# Trial by Trial: an Antibody Fv against an HTH dtxR-Type Domain Protein

The target is an HTH dtxR-type domain-containing protein from Hornefia.

Target sequence: MKLTSSHLKYLLAIYEIAKETPEVSSSGIARKLSVSKPSVSTMLVSLQERGFLVKERYGKVHLTDSGYQIARRISENVDTLVDNLPKTGLALTSGEIHAIACIVATEMPDKNFTSV

Starting antibody Fv, each chain numbered sequentially from its own first residue: VH: QVQLQETGGGLVQPGGSMKISCVTSGFNFRNYDMSWVRQSPGKGLEWVAEIQNYYSGSTTYYAPSVKGRFTVSRDDSQNMVYLQMNNLRAEDTGIYYCAQILGDAGAFQYWGQGTTVTVSS VL: DIVLTQTPLTLPVSPGQRATISCRASQSLIYDGDDYLNWYQQKPGQPPKLLVHAASILASGVPARFSGSGSGTDFTLTIHPVEPEDFATYYCQQGYSRILTFGGGTKLEIK

Every structure and every verdict on binding below is computed from a modelled interface, not measured in a laboratory.

Trial 1. How would you characterise the impact of heavy-chain N28I, in CDR-H1, on the bound state? Prediction: the bound state is stabilised, and I28 joins the baseline. Heavy-chain N28 only grazes target E49, R50 and G51, and I28 grazes just R50 and G51. The substitution trades a polar side chain for a greasy one, but contacts this thin do not explain the gain.

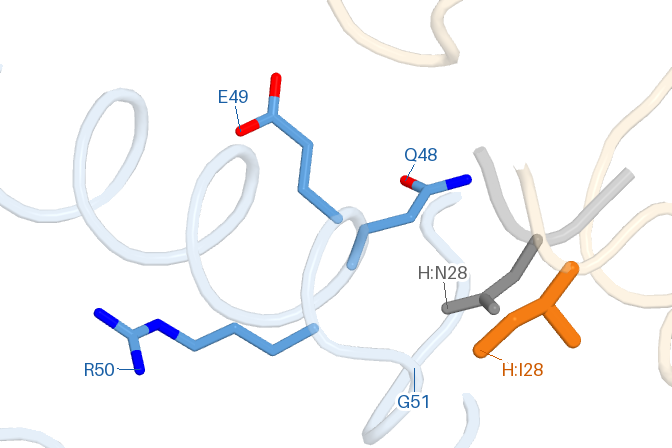
Heavy-chain N28I near target Q48, E49, R50 and G51, with the old side chain in gray, the new one in orange and target residues in blue. Dashes in these pictures mark polar contacts in a single prediction; the description keeps to bonds found in a majority of the models.

Trial 2. Tell me whether heavy-chain Y55H, in CDR-H2, leaves the binder binding the target better or worse than the baseline. Prediction: neither; binding looks about equal, and Y55 stays. Y55 rests against target V54, T64 and D65, and its side chain hydrogen-bonds to the backbone of D65. H55 keeps only the V54 contact. The likely inference is that the lost contacts contribute little in the model.

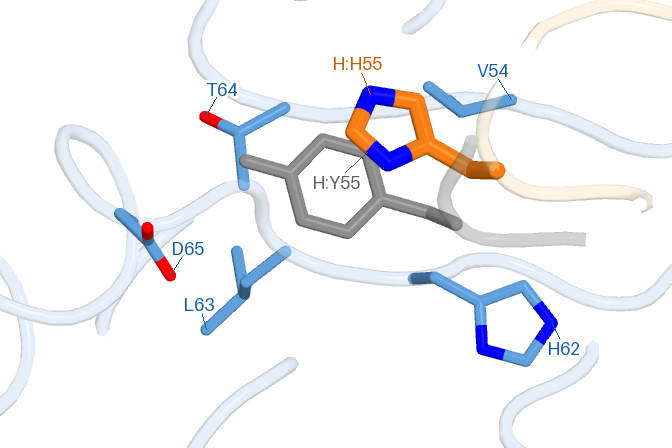
Heavy-chain Y55H near target V54, H62, L63, T64 and D65.

Trial 3. Does the light-chain Y31Q variant, changed in CDR-L1, bind the target more tightly than the baseline does? Prediction: no, just as tightly, so Y31 is kept. Light-chain Y31 lies against target Y58, and Q31 does too. Glutamine is polar and has no ring, so an aromatic side chain is probably not essential for this contact.

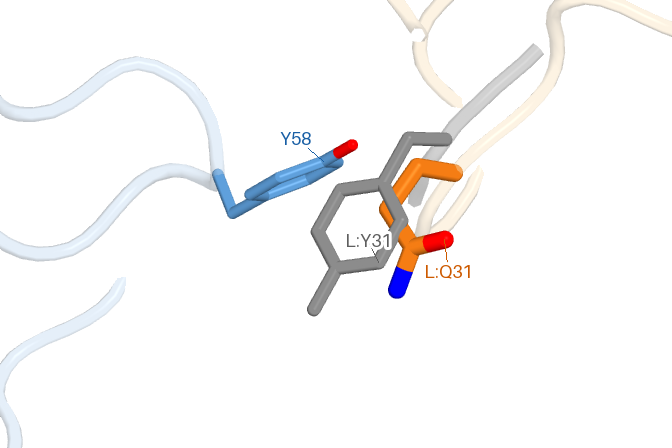
Light-chain Y31Q near target Y58.

Trial 4. Is the light-chain Y36F variant, also changed in CDR-L1, worth synthesizing if my goal is tighter binding? Prediction: probably not; binding looks unchanged, and Y36 remains. Y36 leans on target R57, while F36 leans on both R57 and Y58. Phenylalanine keeps the aromatic ring and drops the hydroxyl, which suggests that the hydroxyl matters little here.

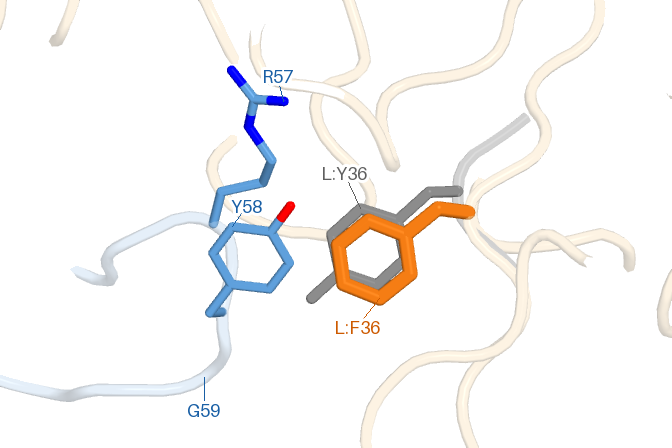
Light-chain Y36F near target R57, Y58 and G59.

Trial 5. Does the variant with heavy-chain S56H, in CDR-H2, and heavy-chain G103E, in CDR-H3, still hold onto the target as well as before? Prediction: no, it holds on less well, and neither substitution is kept. H56 preserves the hydrogen bond and contact that S56 has with target E56. G103 only brushes K55, E56 and R57, whereas E103 sits firmly against K55 and E56. Elsewhere, heavy-chain L102 loses V45 and light-chain Y36 loses R57. One possible reason is that E103 brings negative charge beside the target's own E56, though the trial cannot separate the two substitutions.

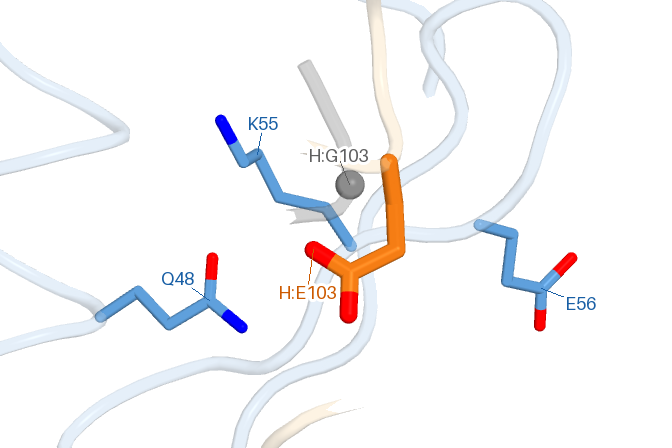
Heavy-chain G103E near target Q48, K55 and E56.

Trial 6. Weaker or stronger: the binder with heavy-chain N31L, in CDR-H1, and heavy-chain Y55R, in CDR-H2? Prediction: stronger, and both substitutions enter the baseline. N31 touches only target V54. L31 reaches G51, V54 and T64, and its backbone hydrogen-bonds to Q48. Y55 gives up T64 and D65, and R55 takes up V54 and H62. Heavy-chain N53 also gains a hydrogen bond to E56, while heavy-chain D33 comes close to that same acid, an unfavourable pairing of like charges. Greasy L31 plausibly suits V54, but the gain belongs to the pair.

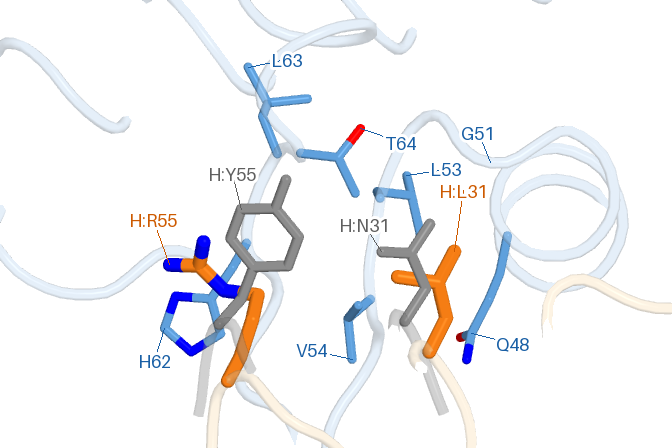
Heavy-chain N31L and Y55R near target Q48, G51, L53, V54, H62, L63 and T64.

Trial 7. How would you characterise the impact of heavy-chain F108L, in CDR-H3, on the bound state? Prediction: the bound state is unaltered, and F108 stays. Neither F108 nor L108 keeps a lasting contact with the target. Both side chains are hydrophobic, so the swap is mild, and the unchanged result fits a position away from the interface.

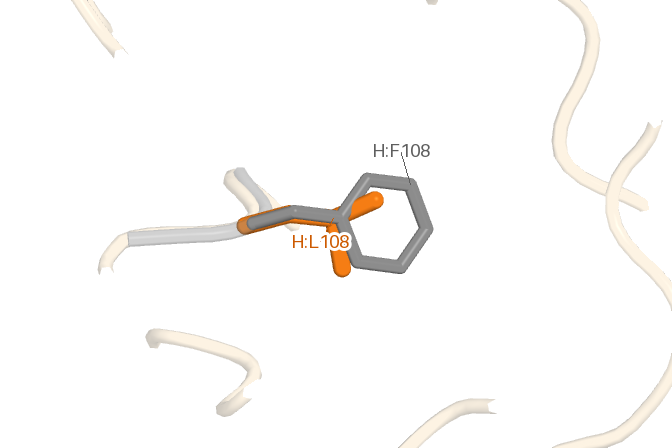
Heavy-chain F108L, with no target residue close enough to be drawn.

Trial 8. Tell me whether light-chain G95V, in CDR-L3, leaves the binder binding the target better or worse than the baseline. Prediction: worse, by a large margin, so G95 is kept. G95 grazes target R57 and Y58, and V95 grazes only R57. The bigger shifts are on the heavy chain: Y32 loses its hydrogen bond to the backbone of E49, and N53 loses E56. R55 gains a hydrogen bond to the backbone of L63, D104 gains S26 and K55, and D33 moves away from E56. Valine's added bulk may upset how the chains sit.

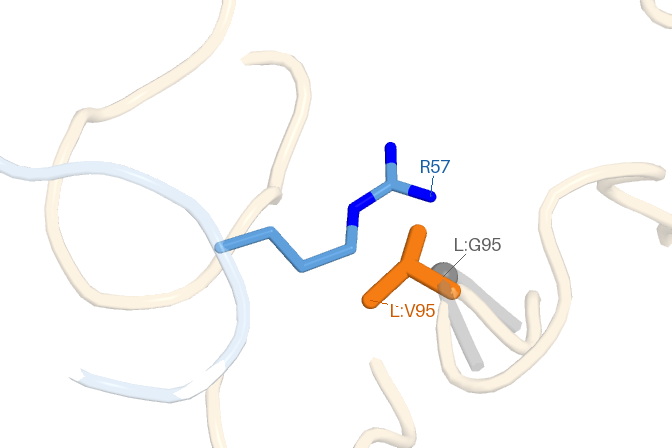
Light-chain G95V near target R57.

Trial 9. Does the light-chain G95S variant bind the target more tightly than the baseline does? Prediction: no, far less tightly, and G95 stays again. S95, like V95, grazes only target R57. On the heavy chain, N53 loses its hydrogen bond to E56 and D104 trades its hydrogen bond to S41 for contact with K55, while D33 no longer crowds E56. Serine is small and polar where valine is greasy, so the common problem may be having any side chain at this position.

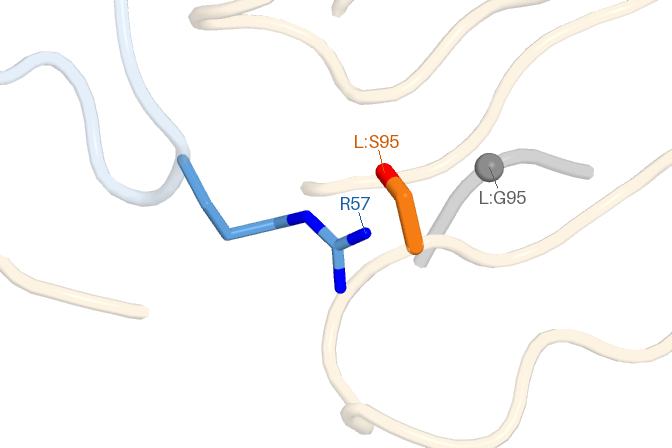
Light-chain G95S near target R57.

Trial 10. Is the variant with heavy-chain G103E, in CDR-H3, and light-chain Y31F, in CDR-L1, worth synthesizing if my goal is tighter binding? Prediction: no, it probably binds far worse, and both substitutions are dropped. In the baseline, G103 brushes target K55, E56 and R57, and Y31 rests on Y58. The model does not place the variant reliably on the target, so there are no new contacts to interpret. The contacts cannot say which substitution is responsible.

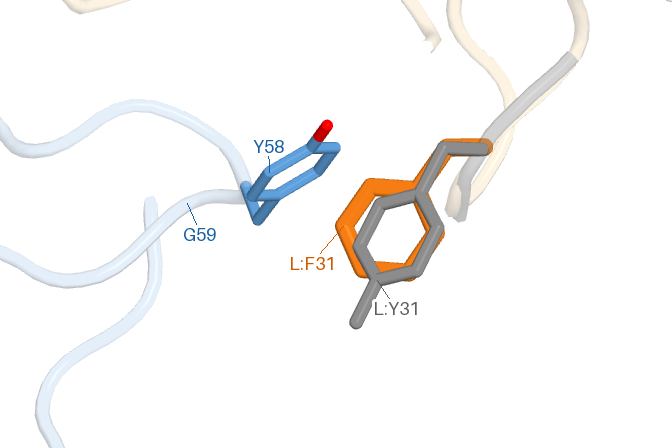
Light-chain Y31F laid onto the earlier design's pose, near target Y58 and G59.

Trial 11. Does the heavy-chain Q52G variant, changed in CDR-H2, still hold onto the target as well as before? Prediction: yes, and even better, so G52 joins the baseline. Neither Q52 nor G52 has a lasting target contact of its own. Nearby, heavy-chain R55 gains a salt bridge with target E56 and a hydrogen bond to H62, while heavy-chain S56 loses its hydrogen bond to E56. The paired opposite charges of R55 and E56 may account for the gain, though how position 52 brings this about is not shown.

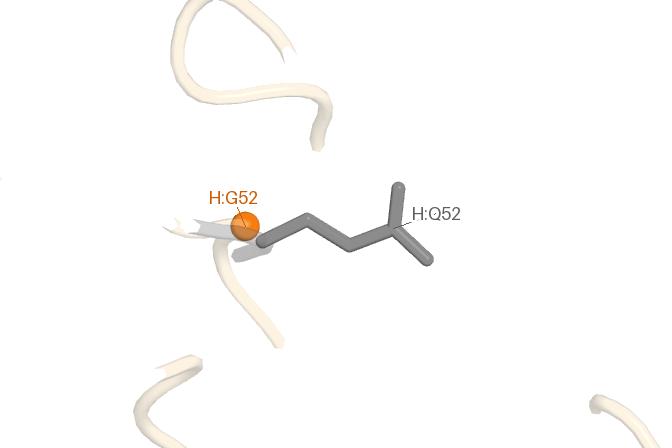
Heavy-chain Q52G, with no target residue close enough to be drawn.

Trial 12. Weaker or stronger: the binder with heavy-chain Y54R, in CDR-H2, and light-chain Y36I, in CDR-L1? Prediction: weaker, and neither substitution is kept. Y54 grazes target V54 and T64, while R54 holds nothing steadily. Y36 rests on R57 and Y58 and hydrogen-bonds to the backbone of Y58, and I36 loses all of this. Heavy-chain R55 also loses V54 and its salt bridge with E56, while D104 gains K55. Isoleucine has neither ring nor hydroxyl, which may contribute, but the two substitutions remain entangled.

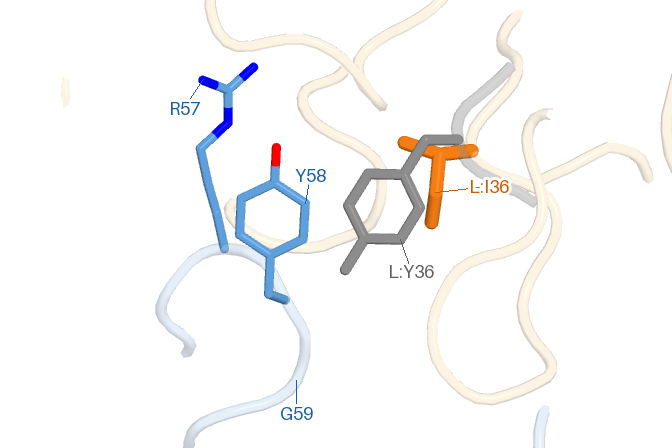
Light-chain Y36I near target R57, Y58 and G59.

Trial 13. How would you characterise the impact of heavy-chain L31R, in CDR-H1, with heavy-chain Y54S, in CDR-H2, on the bound state? Prediction: the bound state is strongly destabilised, and L31 and Y54 stay. L31 covers target G51, V54 and T64, while Y54 grazes V54 and T64. The variant has no trustworthy placement, so its contacts cannot be read. Putting a charge where greasy L31 meets V54 may hurt, but Y54S could share the blame.

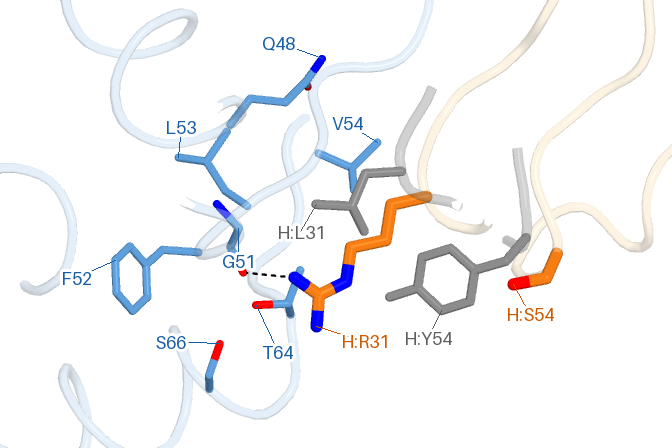
Heavy-chain L31R and Y54S near target Q48, G51, F52, L53, V54, T64 and S66.

Trial 14. Tell me whether heavy-chain R55L, in CDR-H2, leaves the binder binding the target better or worse than the baseline. Prediction: worse, so R55 is kept. R55 touches target V54 and H62, forms a salt bridge with E56 and hydrogen-bonds to H62. L55 keeps only V54. Light-chain D32 gains a hydrogen bond to S27, which evidently does not compensate. Leucine has no charge to offer E56, the likeliest reason for the drop.

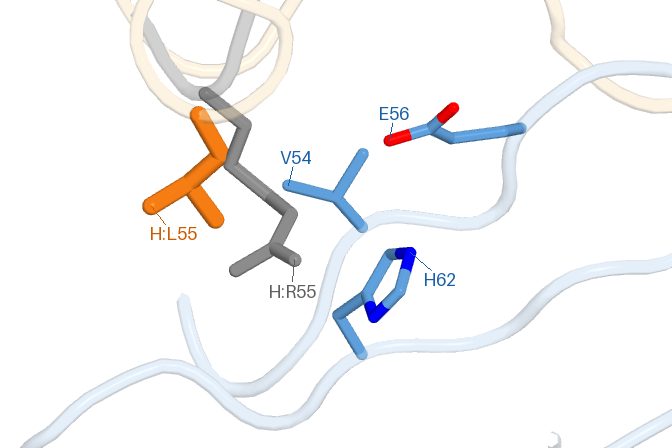
Heavy-chain R55L near target V54, E56 and H62.

Trial 15. Does the variant with heavy-chain I101T, in CDR-H3, and light-chain S56T, in CDR-L2, bind the target more tightly than the baseline does? Prediction: no, just as tightly, and the baseline stands. I101 has no lasting target contact, and T101 merely grazes R57. Light-chain position 56 is clear of the target before and after. Heavy-chain L102 loses its contact with V45, apparently at little net cost.

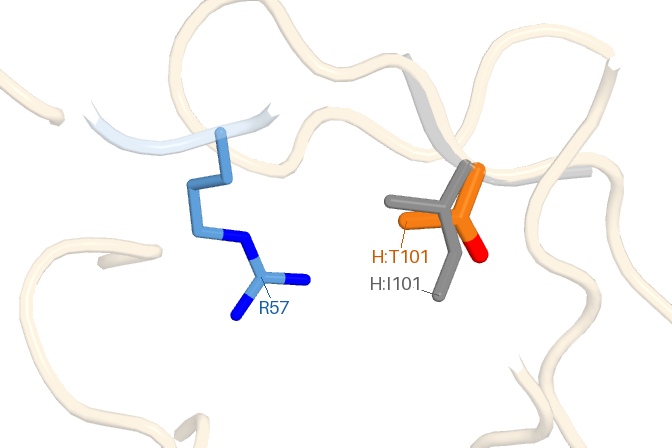
Heavy-chain I101T near target R57.

Trial 16. Is the variant with heavy-chain I101T alone worth synthesizing if my goal is tighter binding? Prediction: probably not; binding looks unchanged, and I101 stays. Neither I101 nor T101 holds the target steadily, and L102 again loses V45. Swapping a greasy side chain for a small polar one seems tolerable where the residue itself makes no firm contact.

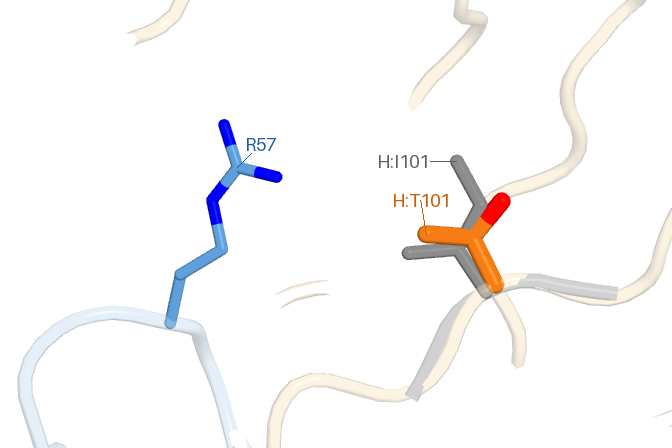
Heavy-chain I101T, as a single substitution, near target R57.

Trial 17. Does the heavy-chain Y32P variant, changed in CDR-H1, still hold onto the target as well as before? Prediction: no, it holds on less well, and Y32 is kept. Y32 rests on target Q48, and its side chain hydrogen-bonds to the backbone of E49. P32 only grazes Q48. Heavy-chain L31 loses its backbone hydrogen bond to Q48, and R55 loses V54. D33 no longer crowds E56, D104 gains K55 and Y110 gains a hydrogen bond to E49, yet the balance is unfavourable. Proline has no hydroxyl to replace tyrosine's, a likely part of the loss.

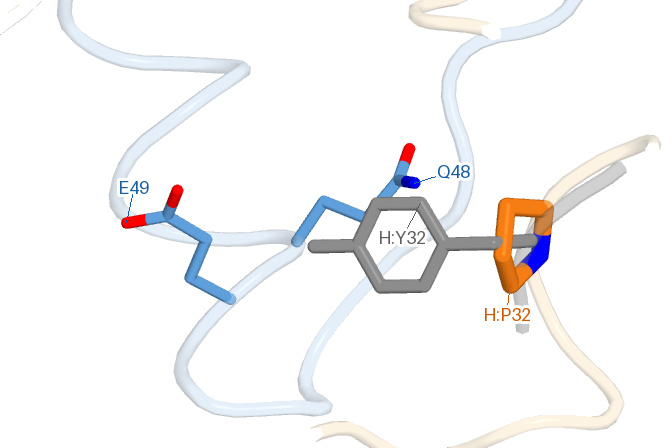
Heavy-chain Y32P near target Q48 and E49.

The overall best design carries heavy-chain N28I, N31L, Q52G and Y55R, with the light chain unchanged, and is predicted to bind far better than the start.

Final design: VH: QVQLQETGGGLVQPGGSMKISCVTSGFIFRLYDMSWVRQSPGKGLEWVAEIGNYRSGSTTYYAPSVKGRFTVSRDDSQNMVYLQMNNLRAEDTGIYYCAQILGDAGAFQYWGQGTTVTVSS VL: DIVLTQTPLTLPVSPGQRATISCRASQSLIYDGDDYLNWYQQKPGQPPKLLVHAASILASGVPARFSGSGSGTDFTLTIHPVEPEDFATYYCQQGYSRILTFGGGTKLEIK

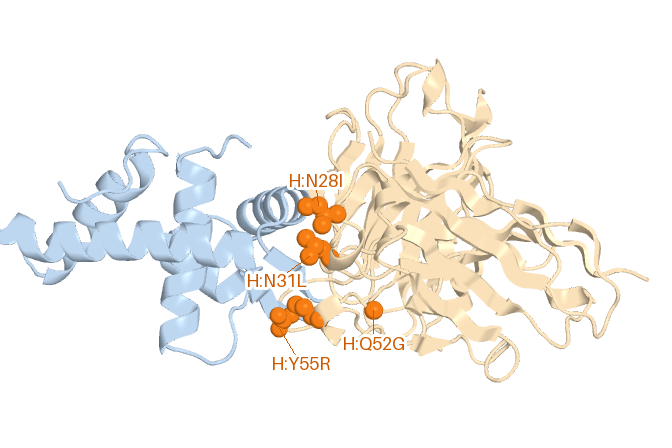
The whole final complex, with the target in pale blue, the binder in pale orange and the side chains that differ from the start as orange spheres.

What does this target want from a binder? The predictions favor a heavy chain that meets V54 with a greasy side chain and E56 with a positive one. At heavy-chain 55, arginine suits E56 and H62, and leucine is predicted to be worse. At 31, leucine covers V54, though it was only ever changed alongside another residue. At 32, tyrosine serves Q48 and E49, and proline is a poor substitute. Isoleucine at 28 and glycine at 52 also help, for reasons their own contacts do not reveal.

On the light chain, keep glycine at 95, since both replacements are predicted to be far worse. Position 36 accepts tyrosine or phenylalanine against R57 and Y58. Isoleucine there fared worse, but only together with Y54R. Position 31 tolerates glutamine. In the final model, acidic residues also answer the target's basic ones, heavy-chain E50 with R57 and light-chain D34 with K37, although neither was tested by substitution.

Be wary of glutamate at heavy-chain 103 and of changes at heavy-chain 54: each appeared twice in variants predicted to be worse, always with a partner, so the doubt remains.